# Reading a nanobody interface on a phage minor tail protein

A phenylalanine in a loop of the target, a minor tail protein from an unclassified Caudoviricetes phage, reaches past the binding loops of this nanobody to touch its framework. Nearby, acidic side chains sit among hydrophobic ones.

Target sequence: MEIKIDVQPANVTKTADRLLEGDAVIWEGNLAVLVEAGFPAFKPDHVDMTLVVYTANGSARVNPIVDRKQEFMTVRMEAR

Starting nanobody: QVQLVETGGGLVQAGGSLRLSCAASGNSFSRLNFGWYRQAPGKQRELVAAINTAGRAEYADSVQGRFTISRDNAKNAVYLQMNSLTPEDTAVYFCNARKYTLPIGEPGELYWGQGTQVTVSS

Folding the sequences together gives this model.
Amino acid sequence: MEIKIDVQPANVTKTADRLLEGDAVIWEGNLAVLVEAGFPAFKPDHVDMTLVVYTANGSARVNPIVDRKQEFMTVRMEAR
Amino acid sequence: QVQLVETGGGLVQAGGSLRLSCAASGNSFSRLNFGWYRQAPGKQRELVAAINTAGRAEYADSVQGRFTISRDNAKNAVYLQMNSLTPEDTAVYFCNARKYTLPIGEPGELYWGQGTQVTVSS
């Protein structure tokens, strides 16, 4: 079984503190999906994220800590 | 709901070590962020260590390098290994849990244990 995913910009940005688990965003030029997030214990203005980033060579997990108001371009993924 | 029970407190000589345990009951342990707070007599409760759902640990400057927080999702337990203890570490230690919520920027439910006394003598 083969499933093809179309990725389209949603033309909407969200700040880091408004992202939801499962949201797809652009991270450093690549498609990324938010798997998990929270707040660092000693940095109340930041968000501690787990992203799965998809590149030409596969995928990788990254754990950036970002300003809670950092903006992310959201994308939509459609199966066809 | 989540219930938290701390154990492992006691009397220890300065320079010694102690390991605290926090047993969590209820659902969704793997989705909780945990912290250890302490409160000495006459002082406000302060966060000393925290661990998120991914296992990333953070520490207050006063305990960095001496304390280690860890979690065991299979046992529904959180631990605080305390080394090189000094009398200034004397306090009641509380386990705390925060439920992961959506959207990420909104704090979730907050749970506290009853505390365990740690006393460090010279």

All structures and binding effects here are inferred by computation, and none is measured. Numbering is sequential along each chain, not by an antibody scheme.

That phenylalanine is the target's Phe42, initially met by the binder's Leu47, Glu58 and Ala60. Binder Arg31 pairs with target Glu21, CDR2 reaches target Glu36 and Asp48, and CDR3 lies against target Arg18, Leu20, Ala37 and Gly38. Every swap is in the binder, and each design is compared with the baseline, the best design so far.

## CDR2 and the CDR3 tip

Q: What does Arg56Ala/Ile104Met do in CDR2 and CDR3?

A: It ranks worse than the start. Arg56 forms a salt bridge with target Asp48, hydrogen-bonds to the Asn63 backbone and touches Ile65, while Ile104 rests on target Ala37 and Gly38. The variant has no reliable pose. Alanine cannot supply arginine's charge or reach, but either swap could be responsible.

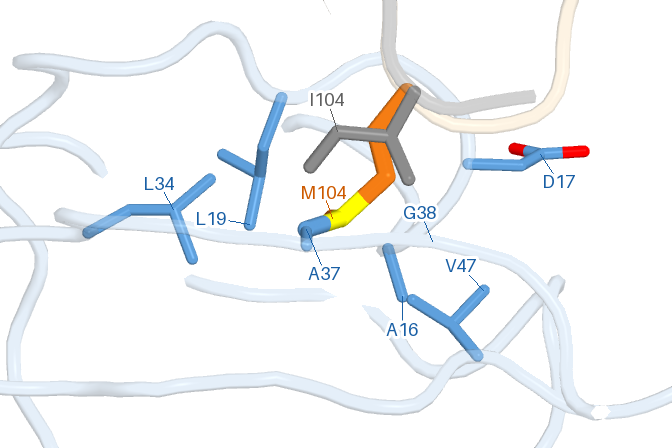
Ile104Met near target Leu34, Ala37, Gly38 and Val47, with the old side chain gray, the new one orange and target residues blue. Dashes in these pictures mark polar contacts in a single prediction; the description keeps to bonds found in a majority of the models.

Q: How does Leu102Met/Ile104Phe fare in CDR3?

A: Predicted affinity decreases. Leu102 originally lies against target Leu20 and Glu21, and Ile104 against Ala37 and Gly38, but this variant cannot be placed confidently. Both replacements are hydrophobic, so shape may matter as well as greasiness.

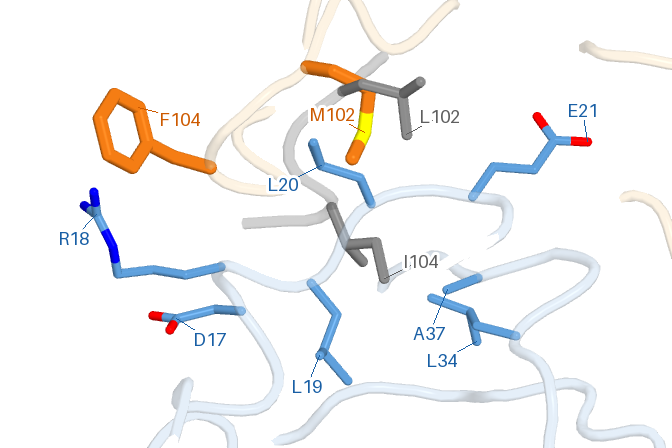
Leu102Met/Ile104Phe laid onto the earlier pose, near target Leu20, Glu21 and Ala37.

## Around Gly38 and Asp48

Q: What follows from Asn33Tyr in CDR1?

A: It is predicted to bind far more tightly and becomes the baseline. Asn33 has no lasting contact, whereas tyrosine lies against target Gly38 and Asp48 and hydrogen-bonds to both, using the backbone of Gly38. Glycine has no side chain, which plausibly lets a ring come close. Binder Arg31 and Leu102 also gain contact with target Glu36, while Ile104 loses Ala37.

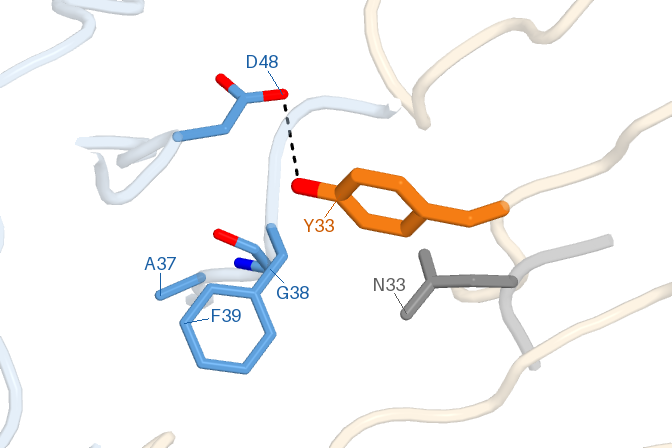
Asn33Tyr beside target Ala37, Gly38, Phe39 and Asp48.

Q: What about Tyr33Lys/Tyr100Asn, in CDR1 and CDR3?

A: This scores below the baseline. Lys33 trades tyrosine's contacts for a hydrogen bond to the target's Phe39 backbone. Asn100 bonds to target Glu36 but gives up Tyr100's packing on Gly38 and Phe39. Binder Arg31 loses its Glu36 salt bridge, and binder Glu58 comes near the like-charged Asp48. The new bonds apparently cannot repay these costs.

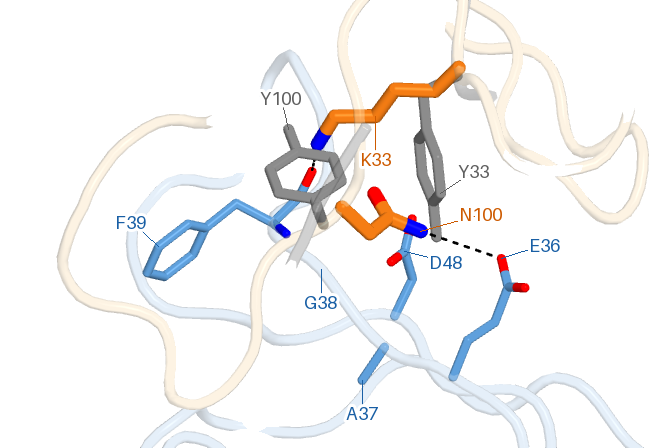
Tyr33Lys/Tyr100Asn near target Glu36, Gly38, Phe39 and Asp48.

Q: Where does Tyr100Asp/Leu102Met take the design?

A: It ranks far worse. In the baseline, Tyr100 covers target Gly38 and Phe39, and Leu102 spans Leu20, Glu21, Leu34, Glu36 and Ala37. No dependable pose remains. Aspartate may suit this acidic neighborhood poorly, though methionine could share the blame.

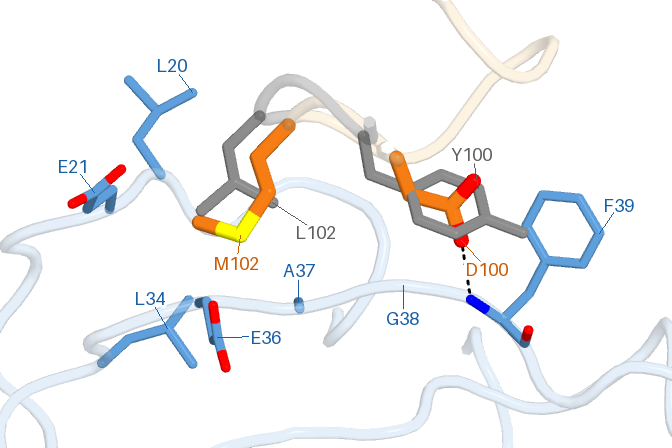
Tyr100Asp/Leu102Met near target Leu20, Glu36, Gly38 and Phe39.

Q: And Asn52Leu/Tyr100Asn, pairing CDR2 with CDR3?

A: Predicted affinity decreases sharply. Leucine cannot reproduce Asn52's hydrogen bond to target Asp48, and asparagine lacks the ring Tyr100 lays on Gly38 and Phe39. With the pose uncertain, neither loss can be singled out.

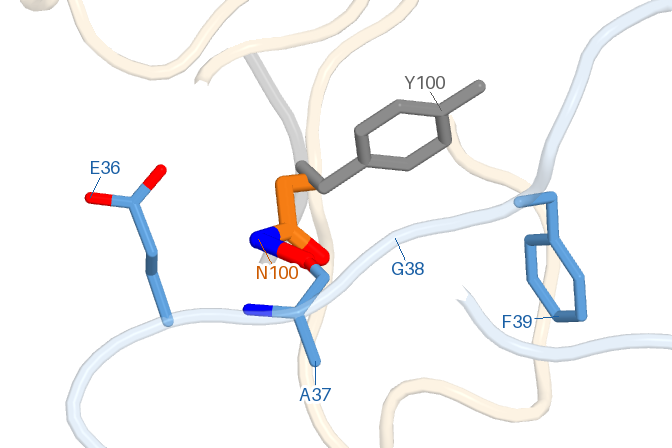
Tyr100Asn near target Glu36, Ala37, Gly38 and Phe39.

Q: What does Tyr33Leu do on its own?

A: It is predicted to bind far more weakly. Tyrosine's contacts with target Gly38 and Asp48 give way to an unresolved pose. Leucine has neither a flat ring nor a hydroxyl, suggesting that hydrophobic bulk alone is insufficient here.

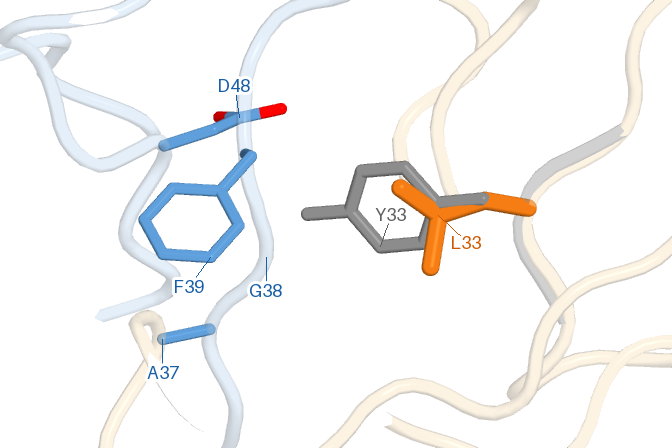
Tyr33Leu laid onto the earlier pose, beside target Gly38, Phe39 and Asp48.

## Across the three CDRs

Q: How does Arg56Pro/Ile104Ser compare?

A: It scores far below the baseline, in which Arg56 meets target Asn63 and Ile65, and Ile104 nestles among Asp17, Gly38, Phe39 and Val47. The variant has no trustworthy placement. Proline constrains the backbone and serine removes hydrophobic bulk, and either might unsettle binding.

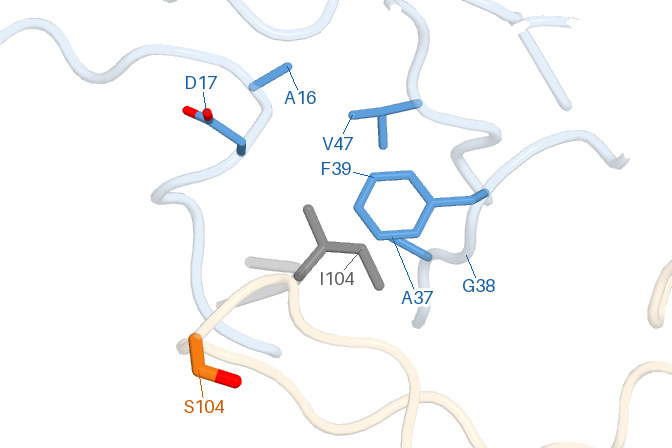
Ile104Ser laid onto the earlier pose, near target Asp17, Gly38, Phe39 and Val47.

Q: What happens with Thr53Asn/Ile104Asn?

A: The design ranks far worse. Asn53 keeps threonine's hydrogen bond to target Glu36 but not its packing. Asn104 leaves isoleucine's niche and only grazes target Asp17 and Arg68, while binder Leu102 loses Leu20, Leu34 and Glu36. A polar residue at 104 may loosen the whole tip, although it is not tested alone.

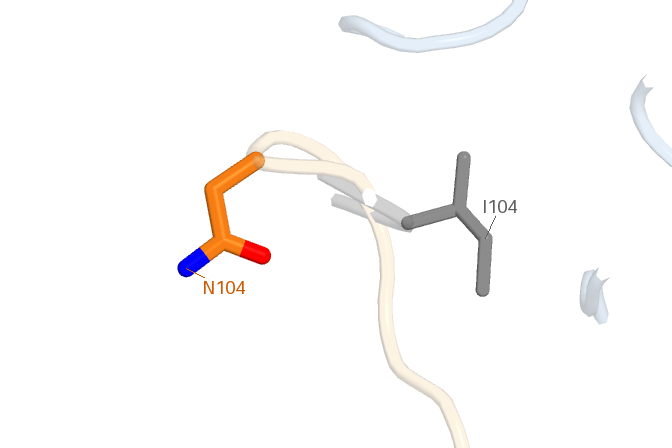
Ile104Asn with the old binder laid onto the new pose, and no target residue near enough to draw.

Q: What comes of Ser28Thr/Tyr33Asn in CDR1?

A: Predicted affinity decreases steeply, and the pose is uncertain. Ser28 has no stable contact to lose, whereas Tyr33 bridges target Gly38 and Asp48. Undoing the earlier tyrosine gain is the likelier cause.

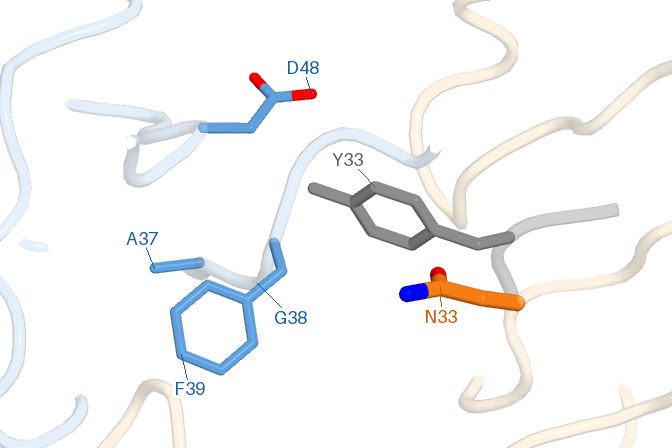
Tyr33Asn beside target Ala37, Gly38, Phe39 and Asp48.

Q: What does another ring do, in Tyr33His?

A: It ranks worse. Histidine only brushes target Ala37 and Gly38, without tyrosine's hydrogen bonds. Binder Ile104 regains Ala37, but Leu102 loses Leu34. The smaller ring seems unable to span the gap to Asp48.

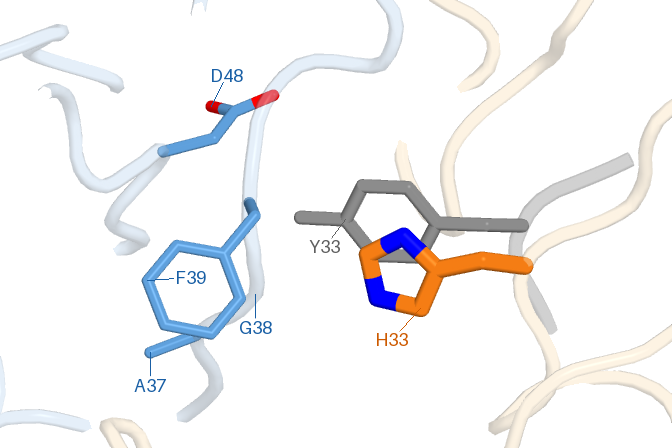
Tyr33His beside target Ala37, Gly38, Phe39 and Asp48.

Q: How does Thr53Arg/Leu102Phe perform?

A: It is predicted to bind more weakly. Arg53 replaces threonine's hydrogen bond to target Glu36 with a salt bridge and also bonds to target Thr50. Phe102 touches the same residues as leucine, and binder Ile104 picks up Ala37. These promising contacts do not explain the decline.

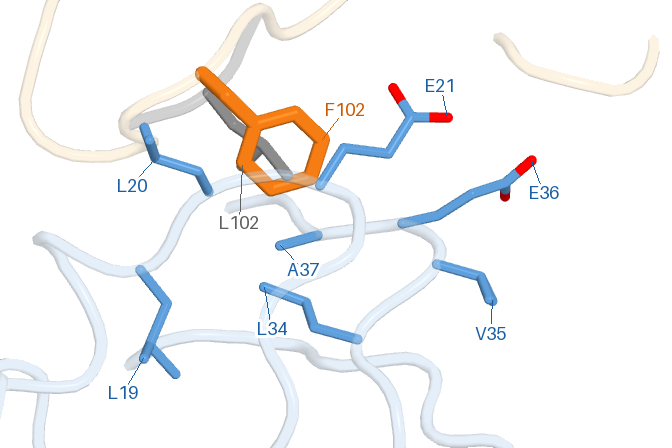
Leu102Phe near target Leu20, Glu21, Leu34, Glu36 and Ala37.

## The Phe42 loop

Q: What is the effect of Glu58Tyr/Tyr59Leu in CDR2?

A: It scores far below the baseline. Glu58 lies along target Pro40, Ala41 and Phe42, hydrogen-bonding to the backbone of the latter two, while Tyr59 scarcely meets Phe42. The variant has no clear pose. A carboxylate suits exposed backbone amides, so Glu58 is plausibly the greater loss.

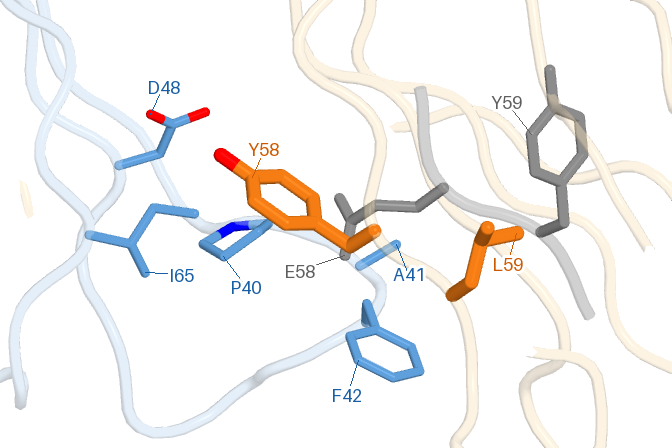
Glu58Tyr/Tyr59Leu near target Pro40, Ala41 and Phe42.

Q: And Glu58Phe/Leu102Tyr?

A: This is predicted to bind far more weakly, again without a convincing pose. Phenylalanine's side chain cannot make glutamate's hydrogen bonds to the target's Ala41 and Phe42, and tyrosine may crowd Leu102's place by Leu20 and Leu34. The two effects cannot be separated.

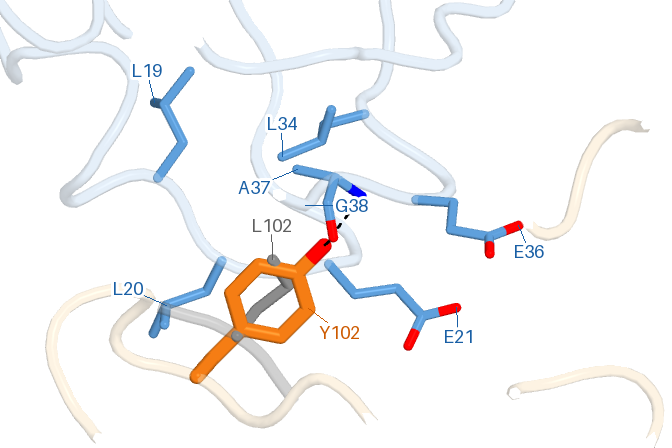
Leu102Tyr near target Leu20, Glu21, Leu34, Glu36 and Ala37.

## Between Asp17 and Phe39

Q: What does Tyr100Trp/Gly105Thr bring to CDR3?

A: Predicted affinity increases, and this becomes the baseline. Trp100 retains tyrosine's packing on target Gly38 and Phe39 and adds Ala37, which binder Ile104 also regains. Thr105 touches target Asp17, where glycine had no consistent contact. Either swap could account for the gain.

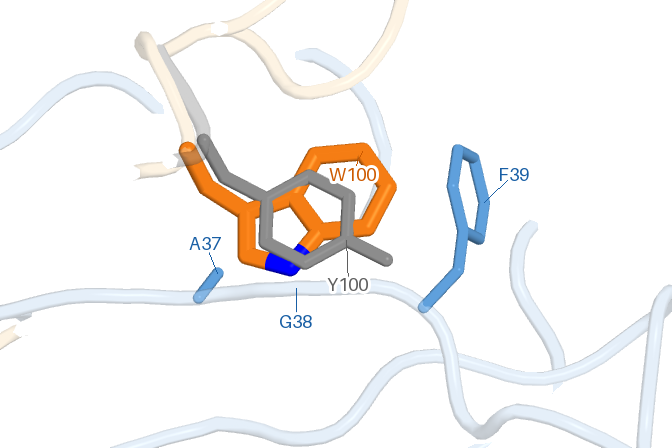
Tyr100Trp beside target Ala37, Gly38 and Phe39.

Q: What if Trp100Tyr is made with Thr105 in place?

A: It ranks about the same, so the baseline keeps Trp100. Tyrosine covers the same target Ala37, Gly38 and Phe39, adding a hydrogen bond to the Phe39 backbone. Either ring appears to serve, which points to Thr105 as the main source of the preceding gain.

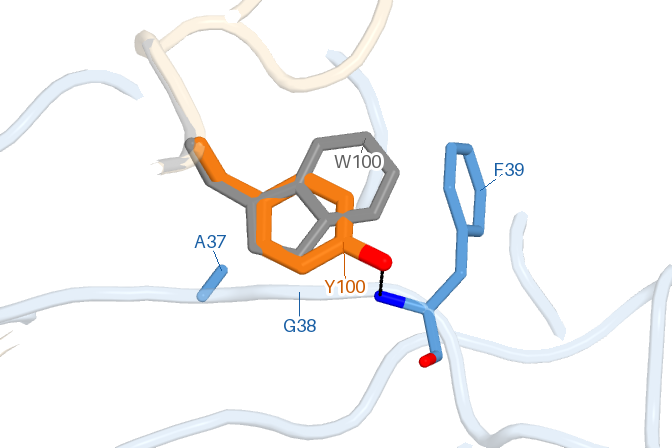
Trp100Tyr beside target Ala37, Gly38 and Phe39.

Q: What does Tyr33Phe, removing only the hydroxyl, do?

A: It scores below the baseline. The ring still rests on target Gly38 and Asp48, and binder Asn52 gains packing on Asp48, but tyrosine's hydrogen bonds vanish. This suggests the hydroxyl contributes beyond what the ring provides.

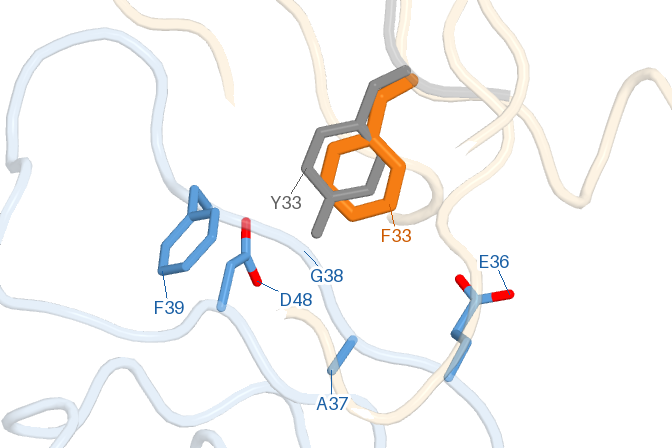
Tyr33Phe near target Glu36, Gly38, Phe39 and Asp48.

Q: How does Pro103Ala/Ile104Leu turn out?

A: It ranks far worse. Ala103 loses proline's hold on target Arg18 and Leu20. Ile104 contacts Asp17, Ala37, Gly38, Phe39 and Val47, with a backbone hydrogen bond to Asp17, but Leu104 keeps only Phe39. Binder Tyr33 also loses its hydrogen bonds. Proline's rigidity may help hold the loop in shape.

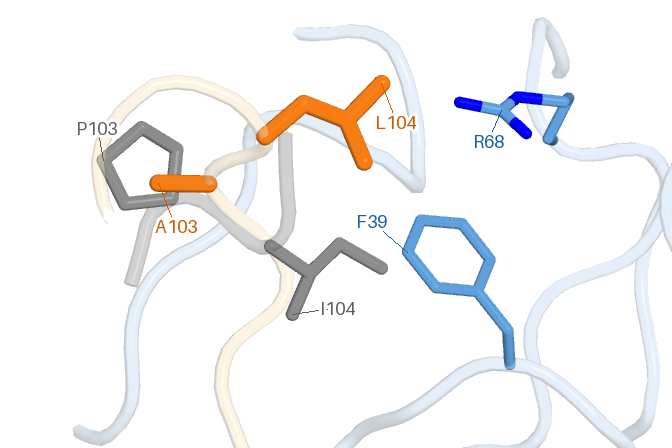
Pro103Ala/Ile104Leu with the old binder laid onto the new pose, near target Phe39 and Arg68.

Q: What about Thr53Ser/Ile104Leu?

A: It is predicted to bind more tightly and becomes the baseline. Ser53 keeps the hydrogen bond to target Glu36 without threonine's packing, and Leu104 preserves all of isoleucine's contacts. Binder Thr105 gains a backbone hydrogen bond with target Asp17 and touches Arg18, while Trp100 loses Ala37. Neither swap earns sole credit, but leucine fits here, implicating Pro103Ala in the previous decline.

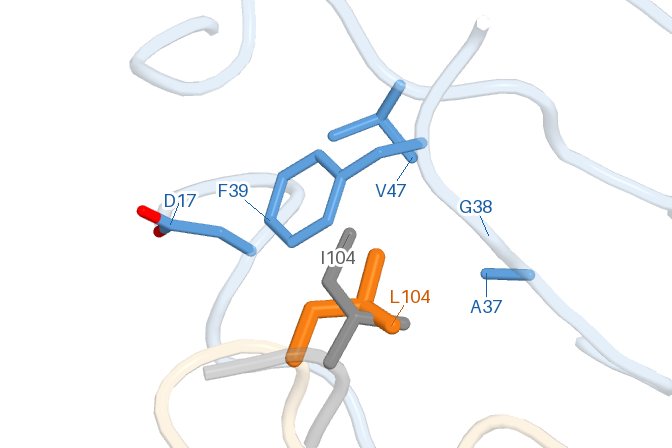
Ile104Leu among target Asp17, Ala37, Gly38, Phe39 and Val47.

## The whole interface

The best design carries Asn33Tyr/Thr53Ser/Tyr100Trp/Ile104Leu/Gly105Thr. It ranks far better than the start, and its interface is confidently predicted.

Final nanobody: QVQLVETGGGLVQAGGSLRLSCAASGNSFSRLYFGWYRQAPGKQRELVAAINSAGRAEYADSVQGRFTISRDNAKNAVYLQMNSLTPEDTAVYFCNARKWTLPLTEPGELYWGQGTQVTVSS

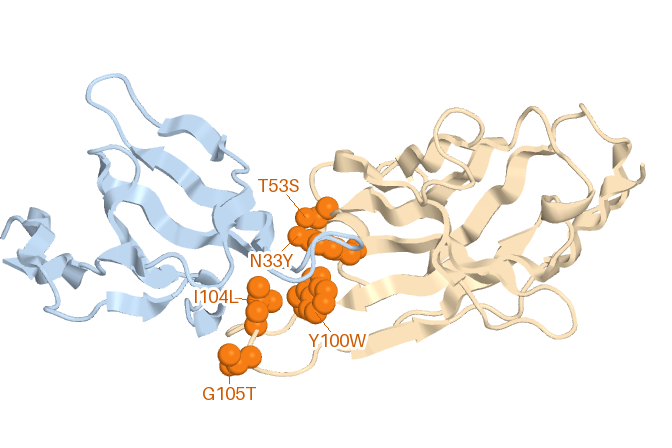
The final complex, with the target pale blue, the binder pale orange and side chains that differ from the start as orange spheres.

The predictions most clearly favor tyrosine at binder position 33, offering a ring and a hydroxyl to target Gly38 and Asp48. In CDR3 they favor tyrosine or tryptophan at 100 over target Gly38 and Phe39, leucine at 102, proline at 103, leucine or isoleucine at 104 toward Phe39 and Val47, and threonine at 105 beside Asp17.

Around this core, the favored designs meet target Glu21 with Arg31, Glu36 with a small hydroxyl side chain at 53, Asp48 with Asn52 and Arg56, and the Phe42 loop with Glu58. The evidence here is less direct, since Arg31 is never varied and the others change only in paired swaps.

The predictions argue against replacing Tyr33 and, more tentatively, against small polar residues at 100 or 104, aromatics at 58 or 102, and losing Arg56 or Pro103. They favor side chains that fit closely against the target's loops over added bulk or charge alone.